# Reading a nanobody interface on LYR motif-containing protein 4

A tyrosine on one of the target's helices stands out at this site, with the starting nanobody reaching it from all three CDRs. The target is LYR motif-containing protein 4 from ray-finned fish (Actinopterygii). The structures here are models, so every effect on binding is a prediction rather than a measurement.

Target sequence: MAASSRTQVISLYRMMLMESKKFPSYNYRTYALRRVRDAFRANRTEKDPKTVERLMVEGRQTLALIQRQ

Starting nanobody: QVQLQESGGGLVQAGGSLRLSCAASGRTSSIYDMGWFRQAPGKEREFVATVFWRVGYPVYADFVKGRFTLSRDNAKNMVYLQMNSLKPEDTAVYYCGAITNVFGSFNSGSYDYWGQGTQVTVSS

A model of the two together, with the target as the first chain:
Amino acid sequence: MAASSRTQVISLYRMMLMESKKFPSYNYRTYALRRVRDAFRANRTEKDPKTVERLMVEGRQTLALIQRQ
Amino acid sequence: QVQLQESGGGLVQAGGSLRLSCAASGRTSSIYDMGWFRQAPGKEREFVATVFWRVGYPVYADFVKGRFTLSRDNAKNMVYLQMNSLKPEDTAVYYCGAITNVFGSFNSGSYDYWGQGTQVTVSS
Repeated sequence: MAASSRTQVISLYRMMLMESKKFPSYNYRTYALRRVRDAFRANRTEKDPKTVERLMVEGRQTLALIQRQ
Repeated sequence: QVQLQESGGGLVQAGGSLRLSCAASGRTSSIYDMGWFRQAPGKEREFVATVFWRVGYPVYADFVKGRFTLSRDNAKNMVYLQMNSLKPEDTAVYYCGAITNVFGSFNSGSYDYWGQGTQVTVSS
């Protein structure tokens, strides 16, 4: 439901920020943080369940790539 | 369905300059980032630079050190890589790539579309 989905969105957002802060390069870290914030800000009011799920899948895939850095 | 075509590669002496171009066609409205990678023989494809298409904010690999500039022409769906102060170490095939994922990435595995590549050779 919406409350559970919101919790998952917030958790993903926080994890992506946390992992992006670990980039040792200033340029990469700054870009990664900006792109994460821009993506969530642009989509914070999205209500369509299919669109939200696609964005969550994309976010989890990106998080995994960040964690492997 | 995005097609990417690089051009502008060639042979240049160390210290010289080249300008690479990448033209995007097809479903270009789905592109979030466009960027450049390079690959020398026997090595993994290496990140060079990318730009967030909507805003035009670029990021560069650390080895660039101000020598390369990434720019875009939204009307023509083009990105350009101006490469100055070229070194023999810059010799590689340069690939244009595009991301259709909303978050962007420096990892080649996140790039959904690639061009065929253009050779850059820098003689000493």

Numbering runs sequentially along each chain, without an antibody scheme. That tyrosine is the target's Tyr31, one helical turn from its Arg35, which forms a salt bridge with binder Asp33. Every replacement is in the binder, and each variant is built on and compared with the running best, initially the starting nanobody.

## The CDR3 patch and the edge of CDR2

The first replacement is phenylalanine 103 to tryptophan. Phe103 rests in a largely hydrophobic patch formed by target Met16, Ala39, Phe40, Glu58, Gly59 and Thr62. In this variant, binding is predicted to be weaker than in the running best. No reliable pose emerges, so the contacts cannot tell us why.

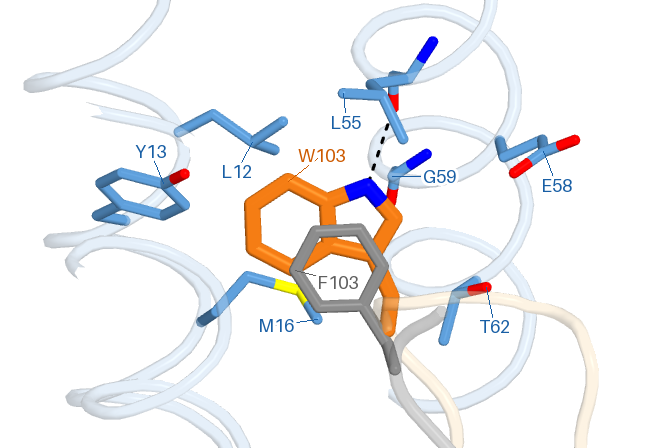
Phenylalanine 103 to tryptophan near target Met16, Leu55, Glu58 and Thr62, with the old side chain gray, the new one orange and target residues blue. Dashes in these pictures mark polar contacts in a single prediction; the discussion ignores those that don't recur across predictions.

Next is serine 105 to methionine, where the serine only grazes target Leu65. As a result, predicted affinity is neither gained nor lost, and the serine stays. Met105 reaches target Ala32, Arg35 and Ile66, but other contacts shift, with binder Val59 leaving target Tyr28 and binder Val102 leaving target Leu55. The gains and losses may cancel.

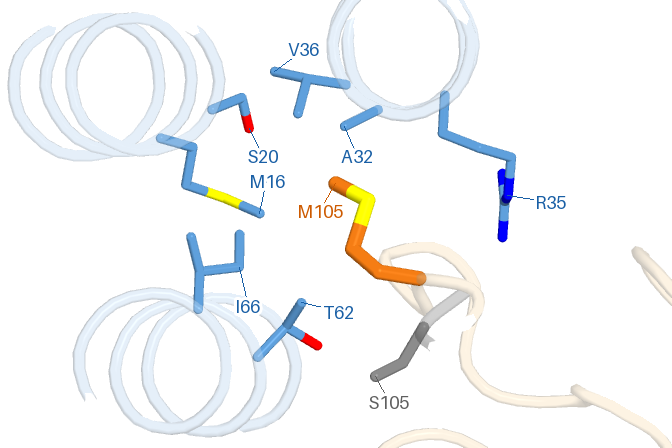
Serine 105 to methionine, with target Ala32, Arg35, Thr62 and Ile66.

Glycine 104 to arginine changes a residue that brushes target Arg35 and Thr62. This variant is expected to be a weaker binder than the running best. Its pose is uncertain, but a long cation next to target Arg35 could be crowded and repelled, and the loop may need glycine's flexibility.

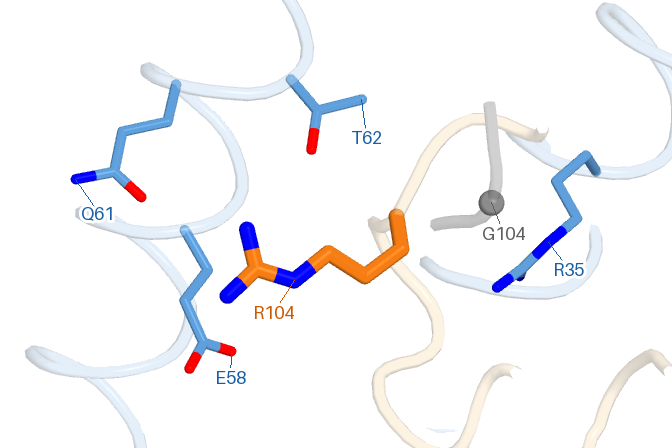
Glycine 104 to arginine, with target Arg35, Glu58, Gln61 and Thr62.

In CDR2, proline 58 to threonine alters a residue in marginal contact with target Tyr31. Modelled binding is weaker than in the running best, which remains the starting nanobody. There is no dependable pose to interpret, though removing proline does loosen a backbone.

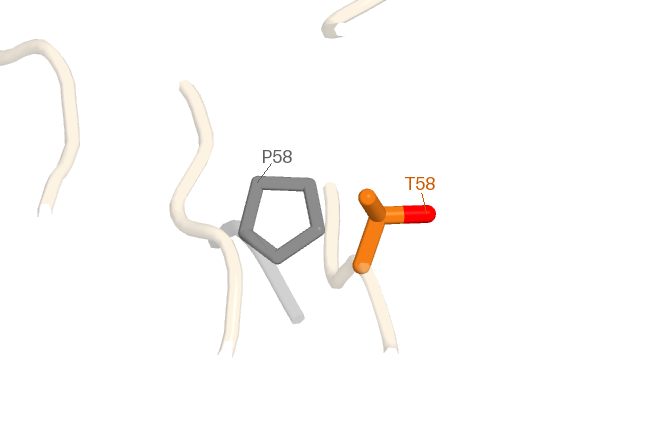
Proline 58 to threonine, with no target residue close enough to draw.

The next variant combines proline 58 to threonine, phenylalanine 103 to tryptophan and asparagine 107 to leucine. Pro58 skims target Tyr31, Phe103 occupies the patch around target Met16, and Asn107 lightly touches target Leu65 and Gln69. Predicted affinity is gained, and all three replacements enter the running best.

Trp103 keeps the phenylalanine's partners and adds a hydrogen bond to the backbone of target Leu55, which an indole can donate and a phenyl ring cannot. Leu107 lies against target Leu65, Ile66 and Gln69, a sensible match for a nonpolar side chain, while Thr58 makes no lasting contact. Since the other two replacements each fare worse alone, it is tempting to credit the leucine. It is never tested alone, however, so the gain belongs to the combination.

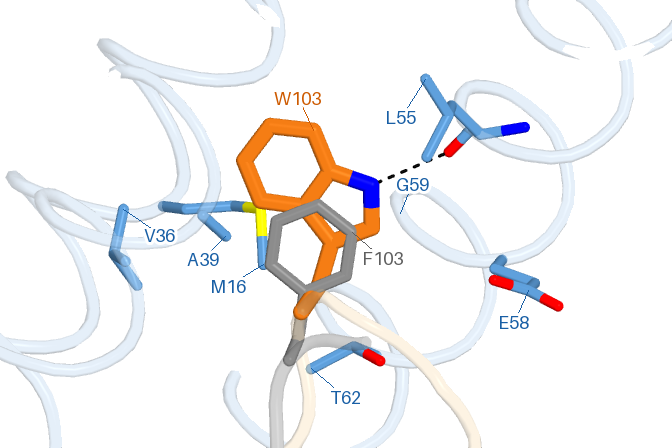
Phenylalanine 103 to tryptophan within the combined variant, with target Met16, Ala39, Leu55 and Thr62.

Serine 110 to glutamate changes a residue at the fringe of target Leu65. This variant is predicted to be a far weaker binder, and it is dropped. The model settles on no trustworthy pose. One possibility is that a carboxylate is costly beside that hydrophobic side chain.

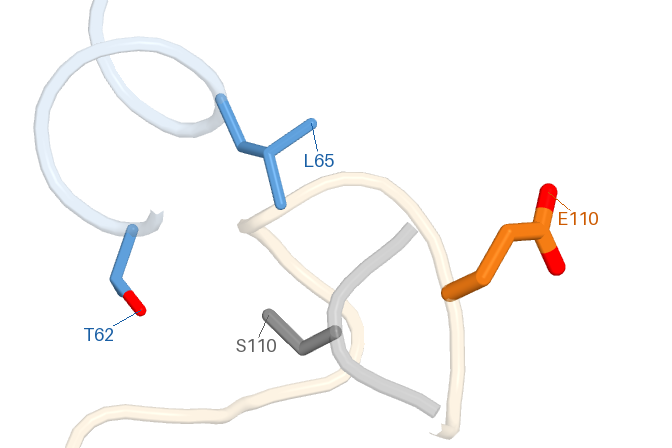
Serine 110 to glutamate, laid onto the earlier design's pose, with target Thr62 and Leu65.

## CDR2 along the Tyr31 helix

Phenylalanine 52 to tyrosine modifies a ring lying against target Tyr31, Arg34 and Arg35. In this variant, computed binding is far stronger, and it becomes the running best. Tyr52 contacts target Tyr31, Arg35 and Asp38, and its backbone hydrogen bonds to Tyr31. Binder Trp103 also picks up target Val36. A ring with a polar tip plausibly suits this charged stretch of helix, although no hydrogen bond from the new hydroxyl appears.

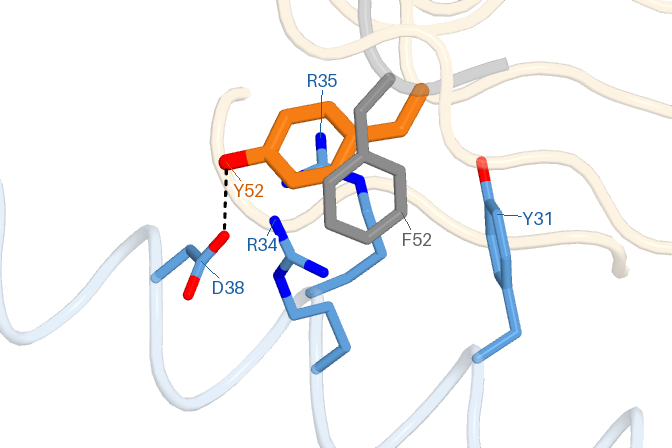
Phenylalanine 52 to tyrosine, with target Tyr31, Arg34, Arg35 and Asp38.

Threonine 58 to serine removes a methyl group from a residue that scarcely meets target Tyr31. Affinity is gained in the prediction, and Ser58 is carried forward. The serine is just as peripheral, so its own contacts explain little. The effect may be indirect: the backbone of binder Thr100 now hydrogen bonds to target Arg54, and binder Phe106 regains contact with target Tyr31, while binder Tyr52 stops packing against it.

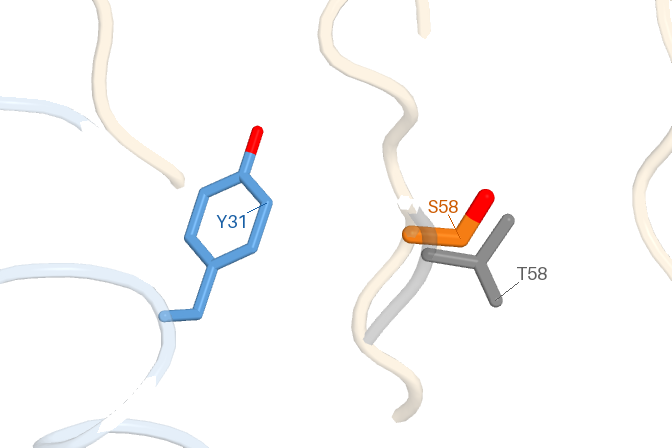
Threonine 58 to serine, with target Tyr31.

## Around the helix bearing Glu58 and Leu65, and across to Tyr31

Serine 110 to glutamate is tried on this background, where the serine still just brushes target Leu65. The variant is expected to be a far weaker binder than the running best. Glu110 presses against Leu65, while binder Thr100 loses its hydrogen bond to target Arg54 and binder Asn101 disengages from target Glu58. An acid here seems to unsettle CDR3 along this helix, which would fit its result on both backgrounds.

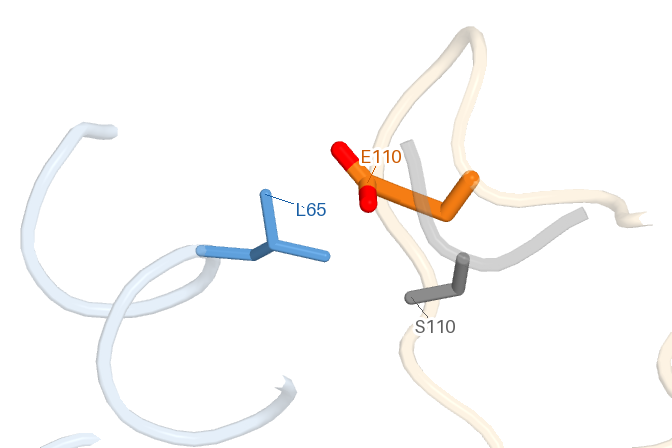
Serine 110 to glutamate, with target Leu65.

Serine 105 to methionine also returns, with the serine now lightly touching target Tyr31. Modelled binding is about as strong as in the running best, which is unchanged. Met105 settles against target Ala32, Thr62 and Ile66. There is evidently room for it, but extra contact does not automatically help, perhaps because pinning down a flexible side chain has a cost.

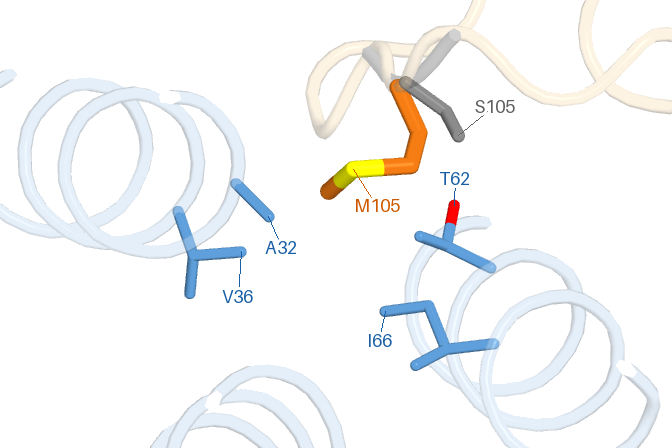
Serine 105 to methionine, with target Ala32, Val36, Thr62 and Ile66.

Threonine 50 to glutamine lengthens a CDR2 residue that leans on target Tyr31. Predicted affinity is neither gained nor lost, so the threonine stays. Gln50 hydrogen bonds to Tyr31 in place of the packing contact, apparently an even trade.

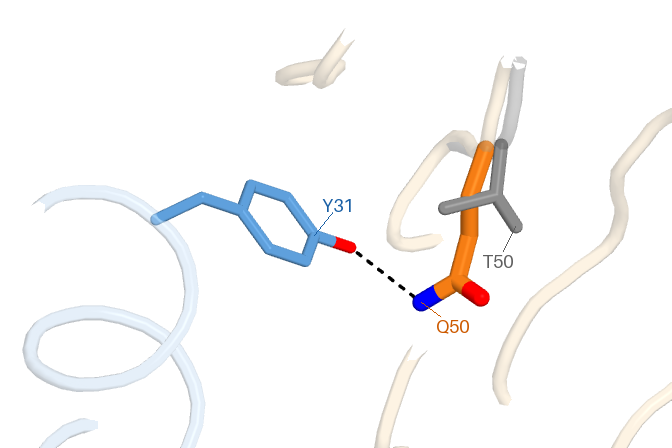
Threonine 50 to glutamine, with target Tyr31.

Asparagine 101 to arginine changes a residue that rests on target Glu58 and hydrogen bonds to its backbone and to target Thr62. This variant is computed to be a weaker binder and is set aside. Arg101 still lies against Glu58, but it forms no salt bridge and gives up the asparagine's hydrogen bonds. The backbone of binder Val102 loses its bond to Glu58 too. A short amide's geometry probably matters more here than an opposite charge.

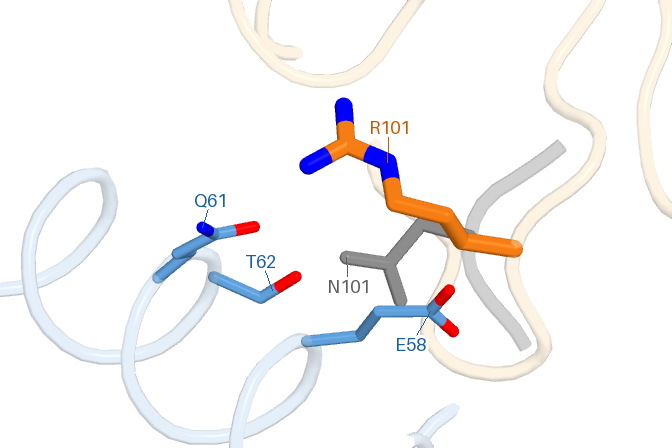
Asparagine 101 to arginine, with target Glu58, Gln61 and Thr62.

Serine 108 to glutamate alters a residue with no consistent target contact. Binding is predicted to be about as strong as in the running best, and the serine is kept. Glu108 stays clear of the target as well, which likely explains why an acid is tolerated here but not at binder position 110.

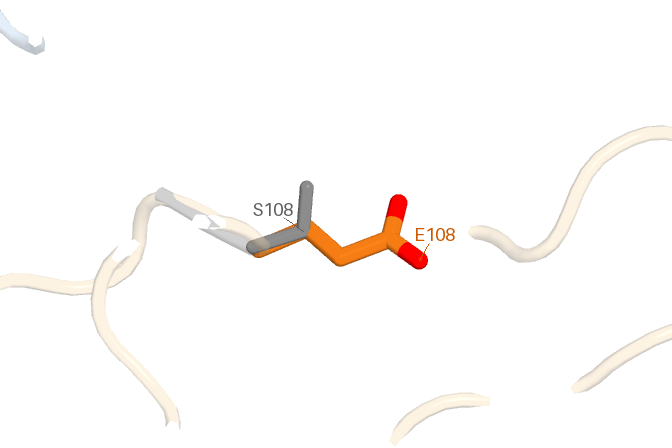
Serine 108 to glutamate, with no target residue close enough to draw.

Valine 59 to tyrosine enlarges a residue nestled against target Asn27, Tyr28 and Tyr31. Much predicted affinity is lost, and the valine stays. Tyr59 touches target Thr30 and Tyr31 but leaves Asn27 and Tyr28. The backbone hydrogen bonds from binder Tyr52 to target Tyr31 and from binder Thr100 to target Arg54 also disappear. The ring is probably too big for the valine's niche and shifts the nanobody.

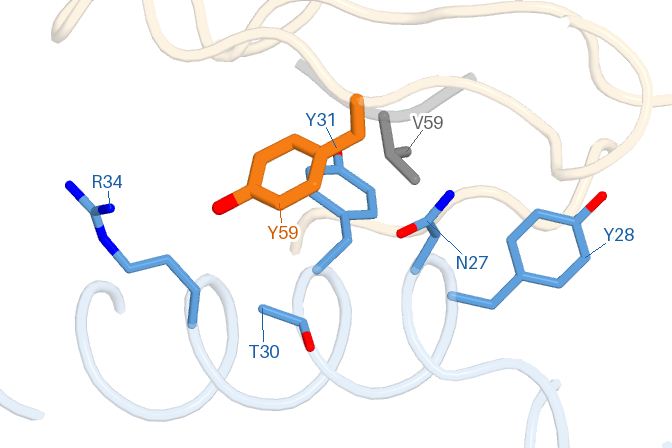
Valine 59 to tyrosine, with target Asn27, Tyr28, Thr30 and Tyr31.

## The loops around Arg35 and Arg54

The next variant combines threonine 50 to glutamine, valine 55 to alanine, threonine 100 to arginine and serine 105 to methionine. Thr50 leans on target Tyr31, Val55 grazes target Arg34, Thr100 bonds through its backbone to target Arg54, and Ser105 brushes Tyr31. It is predicted to be a stronger binder and becomes the running best.

Gln50 hydrogen bonds to Tyr31, while binder Asp33 and Tyr52 stop doing so. Ala55 has no stable contact, and Arg100 retains the backbone bond to Arg54. Met105 meets target Ala32, Thr62 and Ile66, and binder Phe106 gains Ala32. Gln50 and Met105 are each neutral alone and the other two are never isolated, so no single replacement can take the credit.

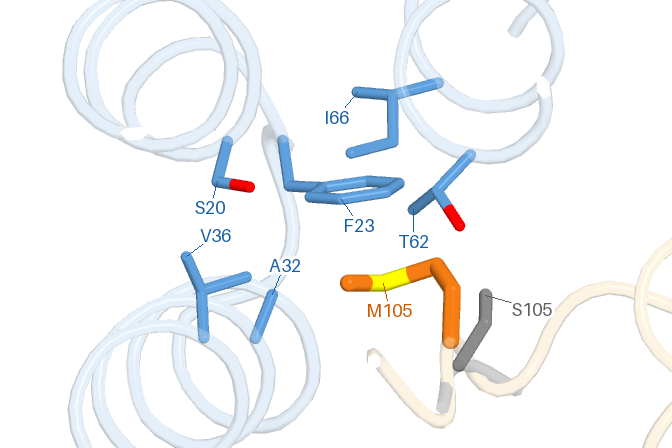
Serine 105 to methionine within the combined variant, with target Phe23, Ala32, Thr62 and Ile66.

In CDR1, tyrosine 32 to asparagine shrinks a residue that only skims target Arg35 and Arg54. Modelled binding is about as strong as in the running best, so the tyrosine stays. Asn32 remains loosely near Arg35. Binder Arg100 loses its bond to Arg54 and binder Leu107 loses target Phe23, suggesting that neither contact is essential here.

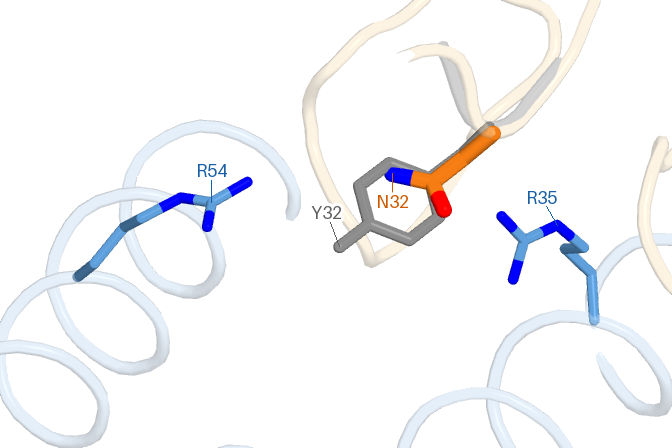
Tyrosine 32 to asparagine, with target Arg35 and Arg54.

Tyrosine 52 to methionine removes the ring that now lies against target Arg35. Predicted affinity falls sharply, and Tyr52 is retained. Met52 actually touches more of the helix, reaching target Tyr31, Arg34 and Arg35, but binder Tyr57 loses target Asp38 and binder Arg100 loses target Arg54. A rigid ring may suit the arginine and support the loop better than a flexible chain does, with tyrosine's polar tip perhaps explaining its advantage over phenylalanine.

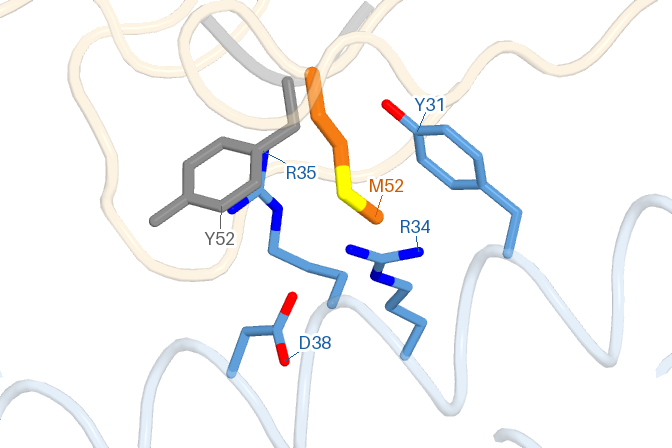
Tyrosine 52 to methionine, with target Tyr31, Arg34, Arg35 and Asp38.

Tyrosine 32 to aspartate changes the CDR1 residue at the margin of target Arg35 and Arg54. This variant is expected to be an equally effective binder, and it is not adopted. Asp32 hardly touches Arg35 and forms no salt bridge. As with asparagine, the position seems too peripheral to matter much.

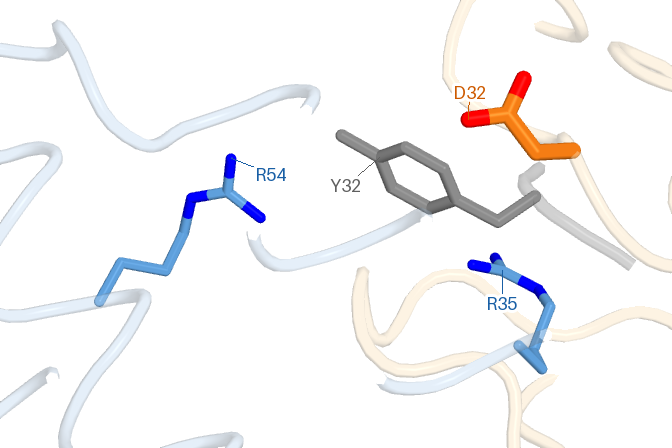
Tyrosine 32 to aspartate, with target Arg35 and Arg54.

## What this target wants from a binder

The overall best design carries Gln50, Tyr52, Ala55, Ser58, Arg100, Trp103, Met105 and Leu107. It is predicted to bind far better than the starting nanobody, with a confidently modelled interface.

Final sequence: QVQLQESGGGLVQAGGSLRLSCAASGRTSSIYDMGWFRQAPGKEREFVAQVYWRAGYSVYADFVKGRFTLSRDNAKNMVYLQMNSLKPEDTAVYYCGAIRNVWGMFLSGSYDYWGQGTQVTVSS

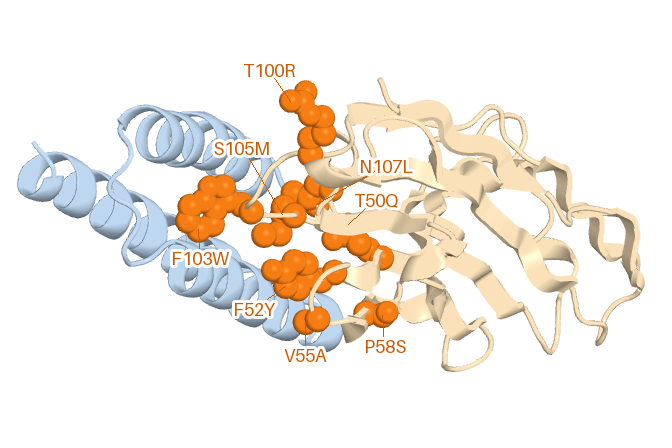
The final complex, with the target pale blue, the binder pale orange and side chains that differ from the start as orange spheres.

Along the target's Tyr31 helix, the predictions favor tyrosine at binder position 52 against Arg35, a compact valine at 59 against Tyr28 and Tyr31, and serine over threonine at 58. Binder Asp33 pairs with target Arg35 and binder Tyr57 hydrogen bonds to target Asp38, though neither is varied.

In CDR3, they favor a short amide at 101 for target Glu58 and Thr62, followed by a hydrophobic surface. Binder Trp103 sits by target Met16 and Phe40, Met105 and Phe106 cover target Ala32, and Leu107 covers target Leu65 and Ile66. The support for Trp103, Met105 and Leu107 comes only from combinations.

Binder positions 32, 50 and 108 tolerate the replacements tried. The predictions argue against arginine at 101 or 104, glutamate at 110, a bulky ring at 59 and methionine in place of the ring at 52.